Mutations in a minibinder against a competence transcription factor

The target is a competence transcription factor from Planococcaceae.

Target sequence: MENYDDNLLDRSVLFVENYFEKDKKSEITTKDGVFYSRHSVLTLIDKTCMMFASTYEGRVKATRHNLKQHKKTTLLISEDGLAAYPTKSPDHPDCVWIFNHHYRLETIAPNRTRIFFDEFKVSTEVNVSIGILQKQRSRMYEMIYYYSNVREKHKS

Starting minibinder sequence: SAEKRYKRLIKEFMEMRRNRSASESDESYIRKIRKIMDEIRELLDAGEFDAEDQEVANALLRKMERVIRELEA

Predicted structure:
């Protein structure tokens, strides 16, 4: 069990969720293992955004404006594709942030889906339908594509 | 200790949620969740937690209530 308090989220992160101890407010599952942080999920995300000259709220506001994603807004943290989507409203205690990796989905029950990160031999179950996860993943890719095209237009 | 017992209960819930058998009925699963909730409530009632630990434990109870509500819906 390793401490993530001074670390920022990066490409190794598969998903992040709430944890429920005073000195372990978030659990970070990565390709290299499971870590804990004293910081909340949104605090970790916000601190990571600040390393790219932004904030969580600023990035959400931009995507709401540009892509009309008004609820469960997807998040691009860095231009090289560090991105994630929430499975529920970010203030929901059961919200999980799924990061941009290859994975497959299997329905367990109408409102329960298992996510398989086969490359890393990690899986987890989330309390949302497969349709919600498919929609959120699609919105995350649309966001990544949108900002990639904006950057290409301004290179010349 | 109360803190050690609480940490065990969190782990039990998180592992139970992640490793739930596909054959387990919602009713059986809800009963297991409620048993953990009752044990957390006993720890809170014993008065051995400071205010921050109480807030964190109450947040977990609210998450567990939401899980049950979603299963019963």
């Amino acid at each position: 069990m390793e401490n993530y308090d001074d670390n920022l989220l990066d490409r190794s992160v598969l998903f992040v969720e709430n944890y429920f101890e005073k000195d372990k407010k978030s659990e970070i599952t990565t390709k290299d293992g499971v870590f804990y942080s004293r910081h909340s999920v949104l605090t970790l995300i916000d601190k990571t955004c600040m390393m790219f000259a932004s904030t969580y709220e600023g990035r959400v506001k931009a995507t709401r404006h540009n892509l009309k994603q008004h609820k469960k807004t997807t998040l691009l943290i860095s231009e090289d594709g560090l991105a994630a989507y929430p499975t529920k409203s970010p203030d929901h205690p059961d919200c999980v942030w799924i990061f941009n990796h290859h994975y497959r989905l299997e329905t367990i029950a109408p409102n329960r889906t298992r996510i398989f990160f086969d490359e890393f031999k990690v899986s987890t179950e989330v309390n949302v339908s497969i349709g919600i996860l498919q929609k959120q993943r699609s919105r995350m890719y649309e966001m990544i594509y949108y900002y990639s095209n904006v950057r290409e237009k301004h290179k010349s | 200790s109360a803190e050690k017992r609480y940490k065990r209960l969190i782990k039990e819930f998180m592992e139970m949620r992640r490793n739930r058998s596909a054959s387990e009925s919602d009713e059986s699963y809800i009963r297991k969740i409620r048993k953990i909730m009752d044990e957390i409530r006993e720890l809170l009632d014993a008065g051995e937690f400071d205010a921050e630990d109480q807030e964190v434990a109450n947040a977990l109870l609210r998450k567990m209530e939401r899980v049950i509500r979603e299963l019963e819906a």

All structures here are predicted, and the binding outcomes are computed from them rather than measured.

Mutant 1. The E52->Y + D53->W mutant is predicted to bind more weakly than the starting design, which serves as the parent sequence until a mutant improves on it. Adjacent carboxylates on binder helix 3 become bulky aromatic rings. Neither design can be placed reliably on the target, so contacts cannot explain the loss.

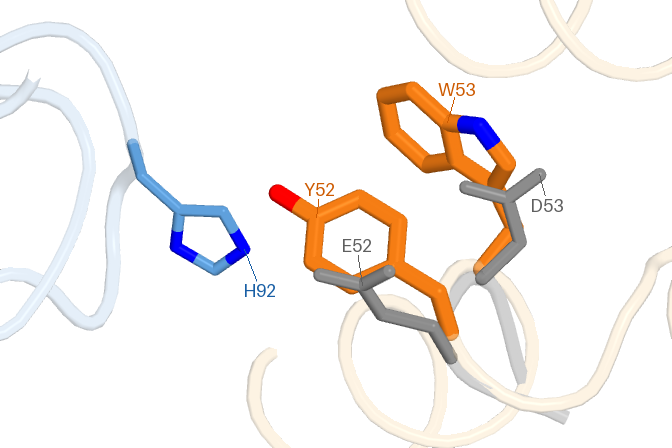
E52->Y + D53->W near target H92, with the old binder overlaid on the new pose, old side chains in gray, new ones in orange and target residues in blue. Each close-up shows one of several predicted models, with close polar atoms joined by dashes; the description keeps to bonds found in a majority of the models.

Mutant 2. In the calculation, R17->F + K63->R appears to be neutral. Helix 1 trades a positive charge for a phenyl ring, while helix 3 exchanges one basic residue for another. The binding mode remains uncertain, and neither mutation is kept.

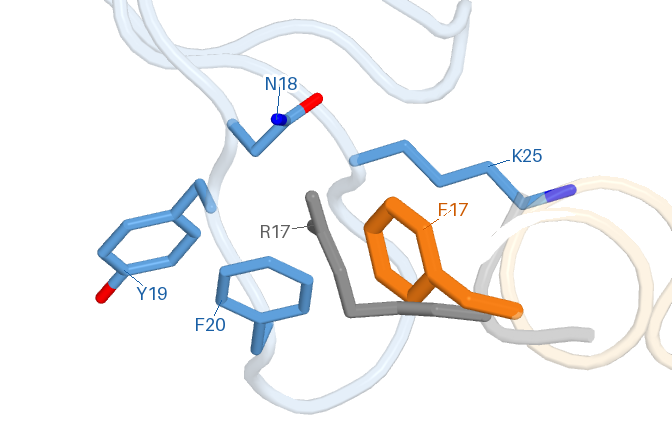
R17->F with target N18, Y19, F20 and K25, the old binder overlaid on the new pose.

Mutant 3. Against the parent sequence, K7->E + R18->A is predicted to give a poorer binder. Both mutations remove positive charge from helix 1, the first by reversing it. With no dependable pose and the changes made together, the cause is unresolved, and the pair is dropped.

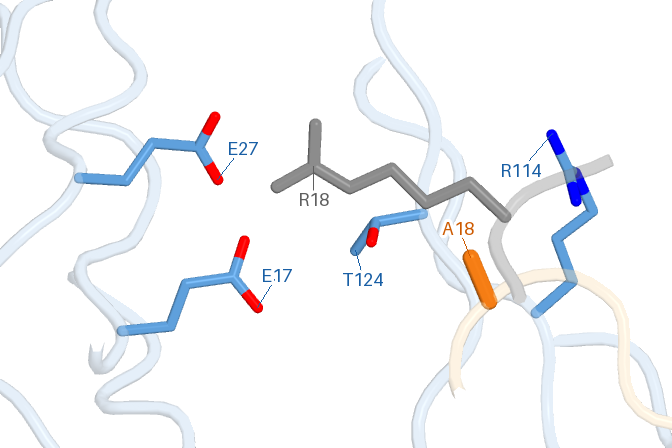
R18->A with target E17, E27, R114 and T124.

Mutant 4. With R18->V, modelled binding deteriorates relative to the parent sequence. A long, basic side chain on helix 1 becomes short and branched. As in mutant 3, removing this arginine accompanies a loss, which suggests that it is useful here, although no trustworthy pose shows how. R18 stays.

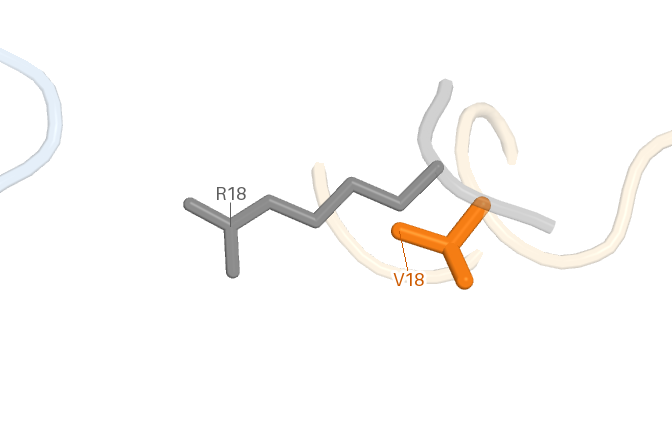
R18->V, the old binder overlaid on the new pose, with no target residue near enough to draw.

Mutant 5. E70->R appears detrimental to predicted binding. The mutation turns a negative charge positive near the end of helix 3. The binder's position is uncertain before and after, so no particular repulsion can be blamed, and the parent sequence stands.

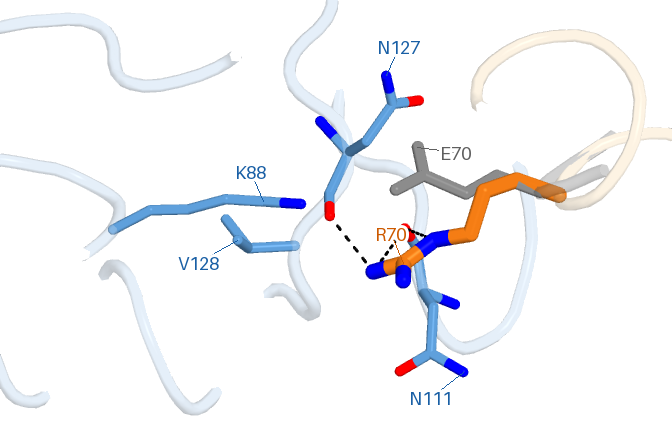
E70->R with target K88, N111, N127 and V128, the old binder overlaid on the new pose.

Mutant 6. For E52->N + L60->Y, the computed consequence for complex formation is a loss. On helix 3, an acid becomes a neutral amide and a leucine becomes a larger, more polar aromatic residue. There is still no reliable interface to interpret, and both are discarded.

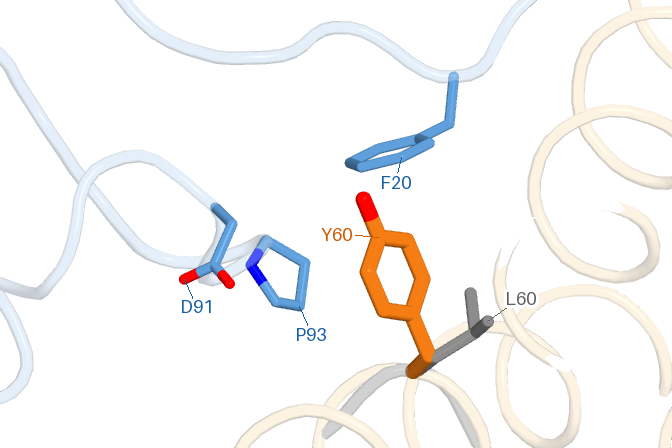
L60->Y with target F20, D91 and P93, the old binder overlaid on the new pose.

Mutant 7. The K63->L + R66->M mutant, set against the parent sequence, is predicted to be a stronger binder. A well-defined complex now emerges. On binder helix 3, L63 rests against target F20, P93 and D94, and M66, about a turn along, lies against target H92 and P93. The rings of phenylalanine, proline and histidine plausibly suit nonpolar neighbours better than charged ones, which are costly to strip of water. The credit belongs to the pair, and this mutant becomes the parent sequence.

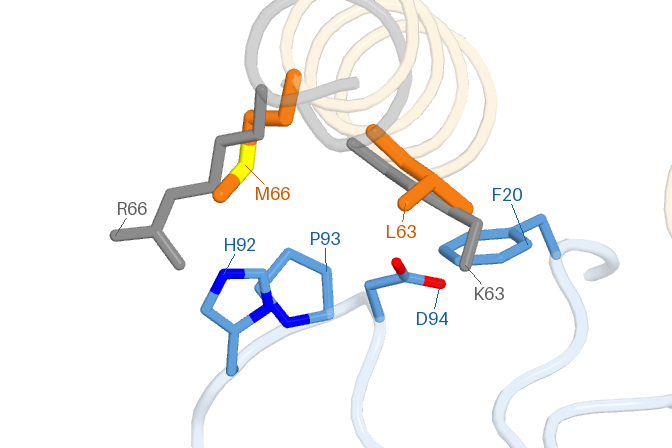
K63->L + R66->M with target F20, H92, P93 and D94.

Mutant 8. In the model, Y6->A + I10->Y appears to compromise binding severely. On helix 1 of the parent sequence, Y6 hydrogen bonds to the backbone of target F20, and I10 sits against target Y19 and E21. The mutant no longer has a reliable pose. Alanine cannot supply the tyrosine's hydrogen bond, a plausible cause, though the mutations are not tested separately. Both are dropped.

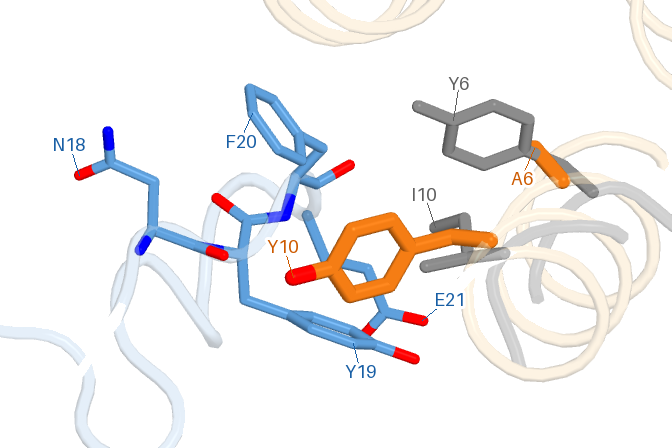
Y6->A + I10->Y with target N18, Y19, F20 and E21, the mutant overlaid on the earlier pose.

Mutant 9. Relative to the parent sequence, K7->E + D53->E is predicted to yield a better binder. The contacts do not explain why. On helix 1, K7 lies against target E21, whereas E7 puts a like charge beside it. On helix 3, E53 still touches target K22 but lacks the salt bridge that D53 makes. Although both changes look electrostatically unfavorable, the pair is carried forward.

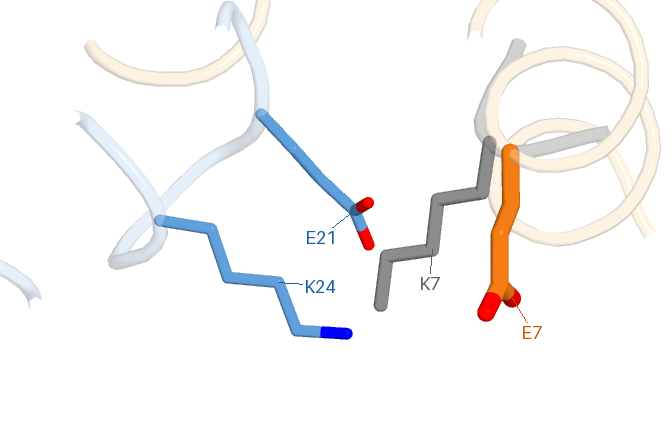
K7->E with target E21 and K24.

Mutant 10. With E3->Y, computed binding deteriorates versus the parent sequence. Near the start of helix 1, a carboxylate close to the like-charged target E21 gives way to a tyrosine that hydrogen bonds to the backbone of target K22. Binder E53 also gains a salt bridge to that lysine. These seemingly helpful changes leave the loss unexplained, and the parent sequence is unchanged.

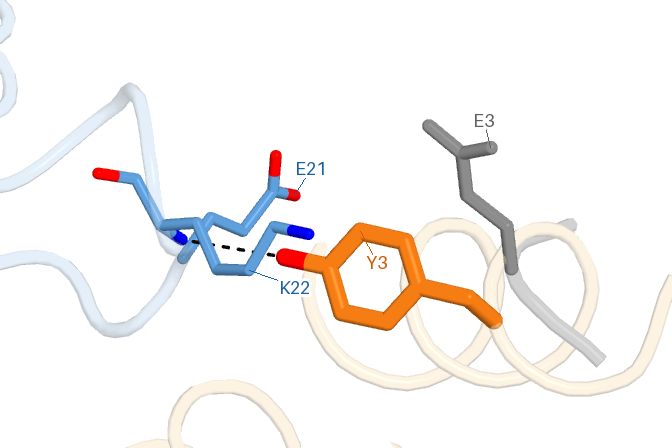
E3->Y with target E21 and K22.

Mutant 11. E53->D + E70->Y appears strongly detrimental to modelled binding. Binder D53 forms a salt bridge with target K22 in place of simple packing, and binder I10 gains contact with target F20. At the end of helix 3, E70 pairs with target K88, despite lying near the acidic D94; Y70 instead settles against target N111 and N127 and hydrogen bonds to their backbone. Losing the K88 ion pair may outweigh these gains, but the change at 53 could also contribute. Neither is kept.

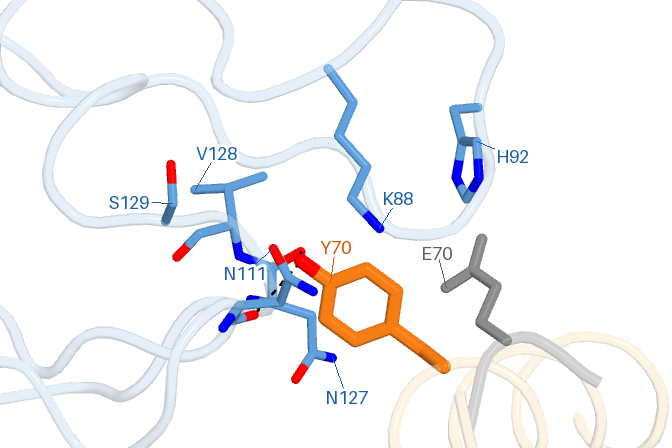
E70->Y with target K88, H92, N111, N127, V128 and S129.

Mutant 12. For I10->Y + E70->D, the predicted effect on complex formation is a gain. Binder Y10 keeps the isoleucine's contacts with target Y19 and E21, extends them to F20 and hydrogen bonds to the F20 backbone. The shorter D70 retains the salt bridge to target K88, adds a hydrogen bond to H92 and no longer crowds the charge of D94. Elsewhere, the backbone of binder R20 hydrogen bonds to target R112, binder E52 bonds to the backbone of target D23, and binder E53 pairs with target K22. Binder M14 loosens from target Y19, and binder R18 loses its salt bridges to target E17 and E27. Either mutation could account for the gain, and both enter the parent sequence. That Y10 is accommodated here points toward Y6->A as the problem in mutant 8.

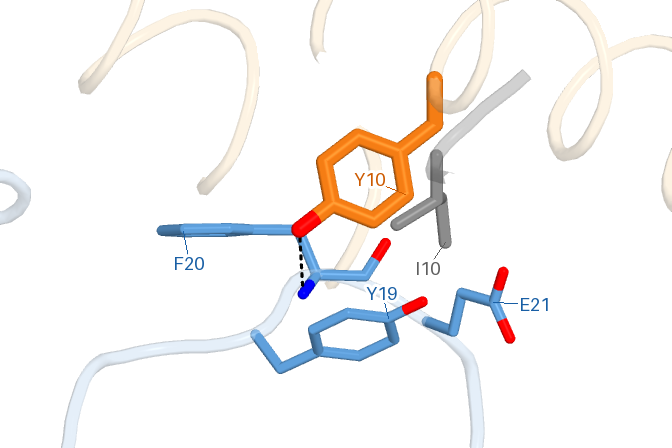
I10->Y with target Y19, F20 and E21.

Mutant 13. The V56->T mutant is expected to bind more strongly than the parent sequence. At this helix 3 position, valine and threonine both nestle against target F20 and E21. Replacing a methyl with a hydroxyl preserves the branched shape and may suit a partly polar site, but no new hydrogen bond appears to support that reading. T56 is retained.

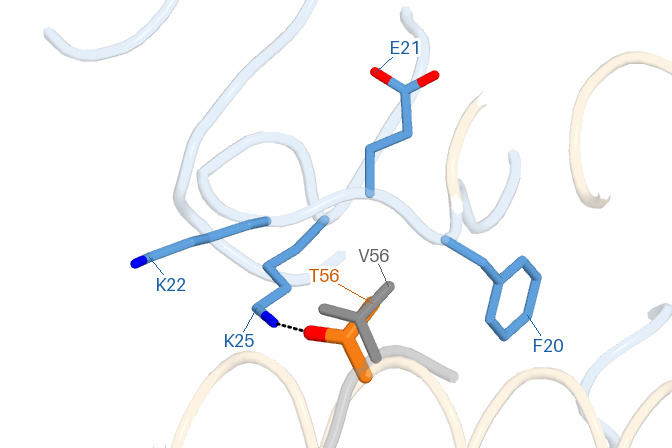
V56->T with target F20, E21, K22 and K25.

Mutant 14. By the prediction, E3->Y appears to boost binding in the current parent sequence. Binder E3 only grazes target K22, whereas Y3 lies against it and hydrogen bonds to its backbone, although binder D50 loses its salt bridge to that lysine. The same mutation is unfavorable in mutant 10, where it makes the hydrogen bond without the packing. The intervening mutations may let the ring seat more closely. Y3 is carried forward.

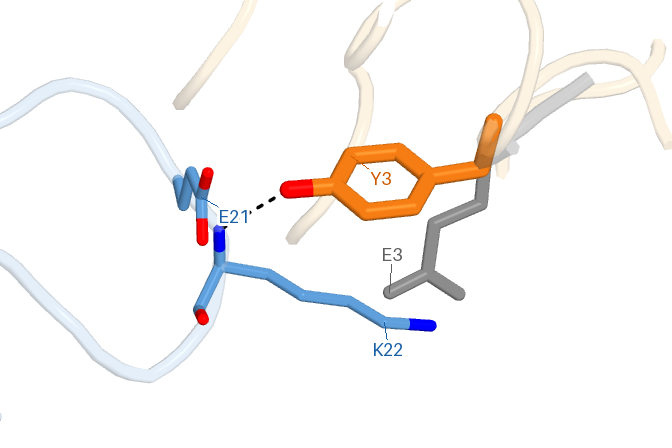
E3->Y with target E21 and K22.

Mutant 15. Against the parent sequence, M14->R + R69->K is predicted to leave binding essentially unchanged. On helix 1, M14 only brushes target Y19, while R14 both packs against it and hydrogen bonds to it. Binder S21 also gains a backbone hydrogen bond to target R112. Position 69, on helix 3, makes no lasting contact with either side chain. The cost of desolvating arginine may offset the added interactions, and the pair is not adopted.

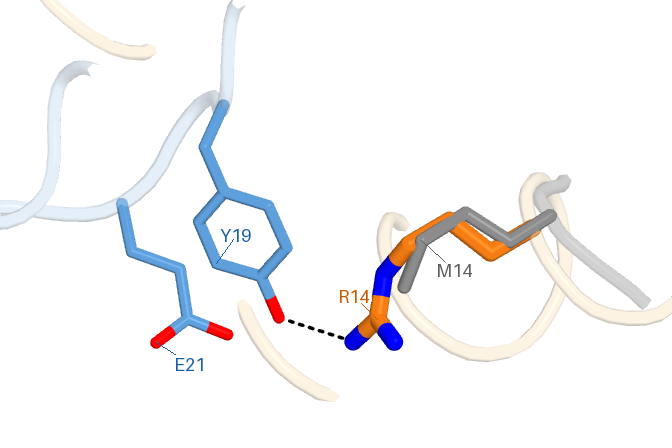
M14->R with target Y19 and E21.

Mutant 16. With K11->Q + R62->Y, computed binding holds steady. On helix 1, K11 has no consistent partner, and Q11 only skims target Y19 and E21. On helix 3, Y62 rests on target P93, where R62 has only marginal contact with D91 and P93. Binder M14 also closes on target Y19. These contacts may be too peripheral to matter, and the parent sequence stands.

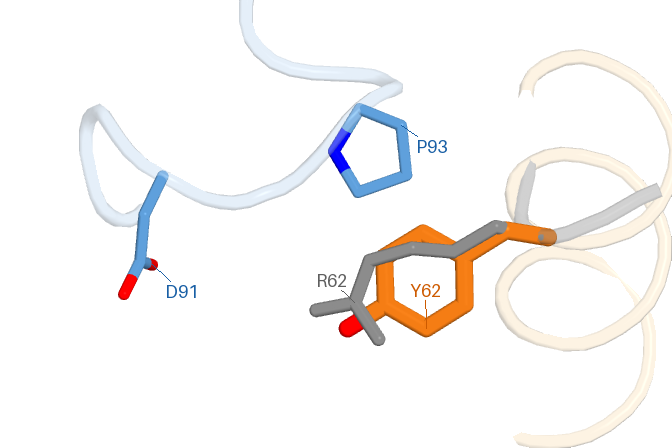
R62->Y with target D91 and P93.

Mutant 17. E53->W + M66->W appears highly detrimental to predicted binding. On helix 3, W53 still touches target K22 but cannot form the salt bridge, and W66 meets target H92 and P93, as methionine does. Binder Y3 loses both its packing and its hydrogen bond to target K22, which now pairs with binder D50 and E52. The backbone hydrogen bond to target R112 passes from binder R20 to R17. Such scattered changes suggest that one or both bulky indoles shift the binder on the target. The pair is rejected.

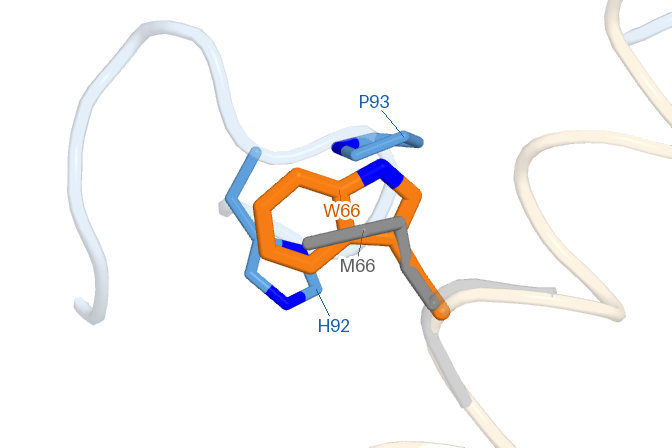
M66->W with target H92 and P93.

The best design overall is mutant 14, which carries E3->Y + K7->E + I10->Y + D53->E + V56->T + K63->L + R66->M + E70->D. It is predicted to bind far better than the starting design, through a confidently modelled interface.

Final sequence: SAYKRYERLYKEFMEMRRNRSASESDESYIRKIRKIMDEIRELLDAGEFDAEEQETANALLRLMEMVIRDLEA

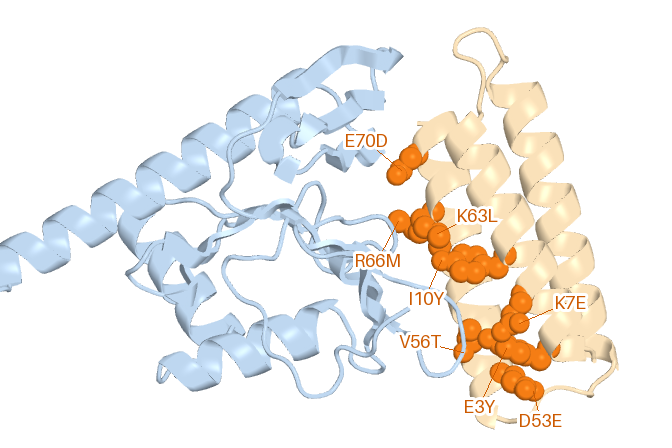
The final complex, with the target in pale blue, the binder in pale orange and side chains that differ from the start as orange spheres.

The predictions favor a binder that covers target F20 and P93 with moderately sized nonpolar side chains. On helix 3, A59, L60 and L63 meet target F20, and L63 and M66 meet P93, with the small, polar T56 beside target F20 and E21. On helix 1, they favor tyrosines that reach the target's loop backbone: Y6 and Y10 at F20, and Y3 at K22, though Y3 helps only in the later background.

Around this centre, the favored design has complementary charges: binder E53, E55 and D70 pair with target K22, K25 and K88, respectively, and binder R17 with target D94. The models argue against long basic residues at 63 and 66 together. The largest predicted losses, each from a double mutant, caution against removing Y6, replacing the acid at 70 with an aromatic ring, and placing tryptophans at 53 and 66.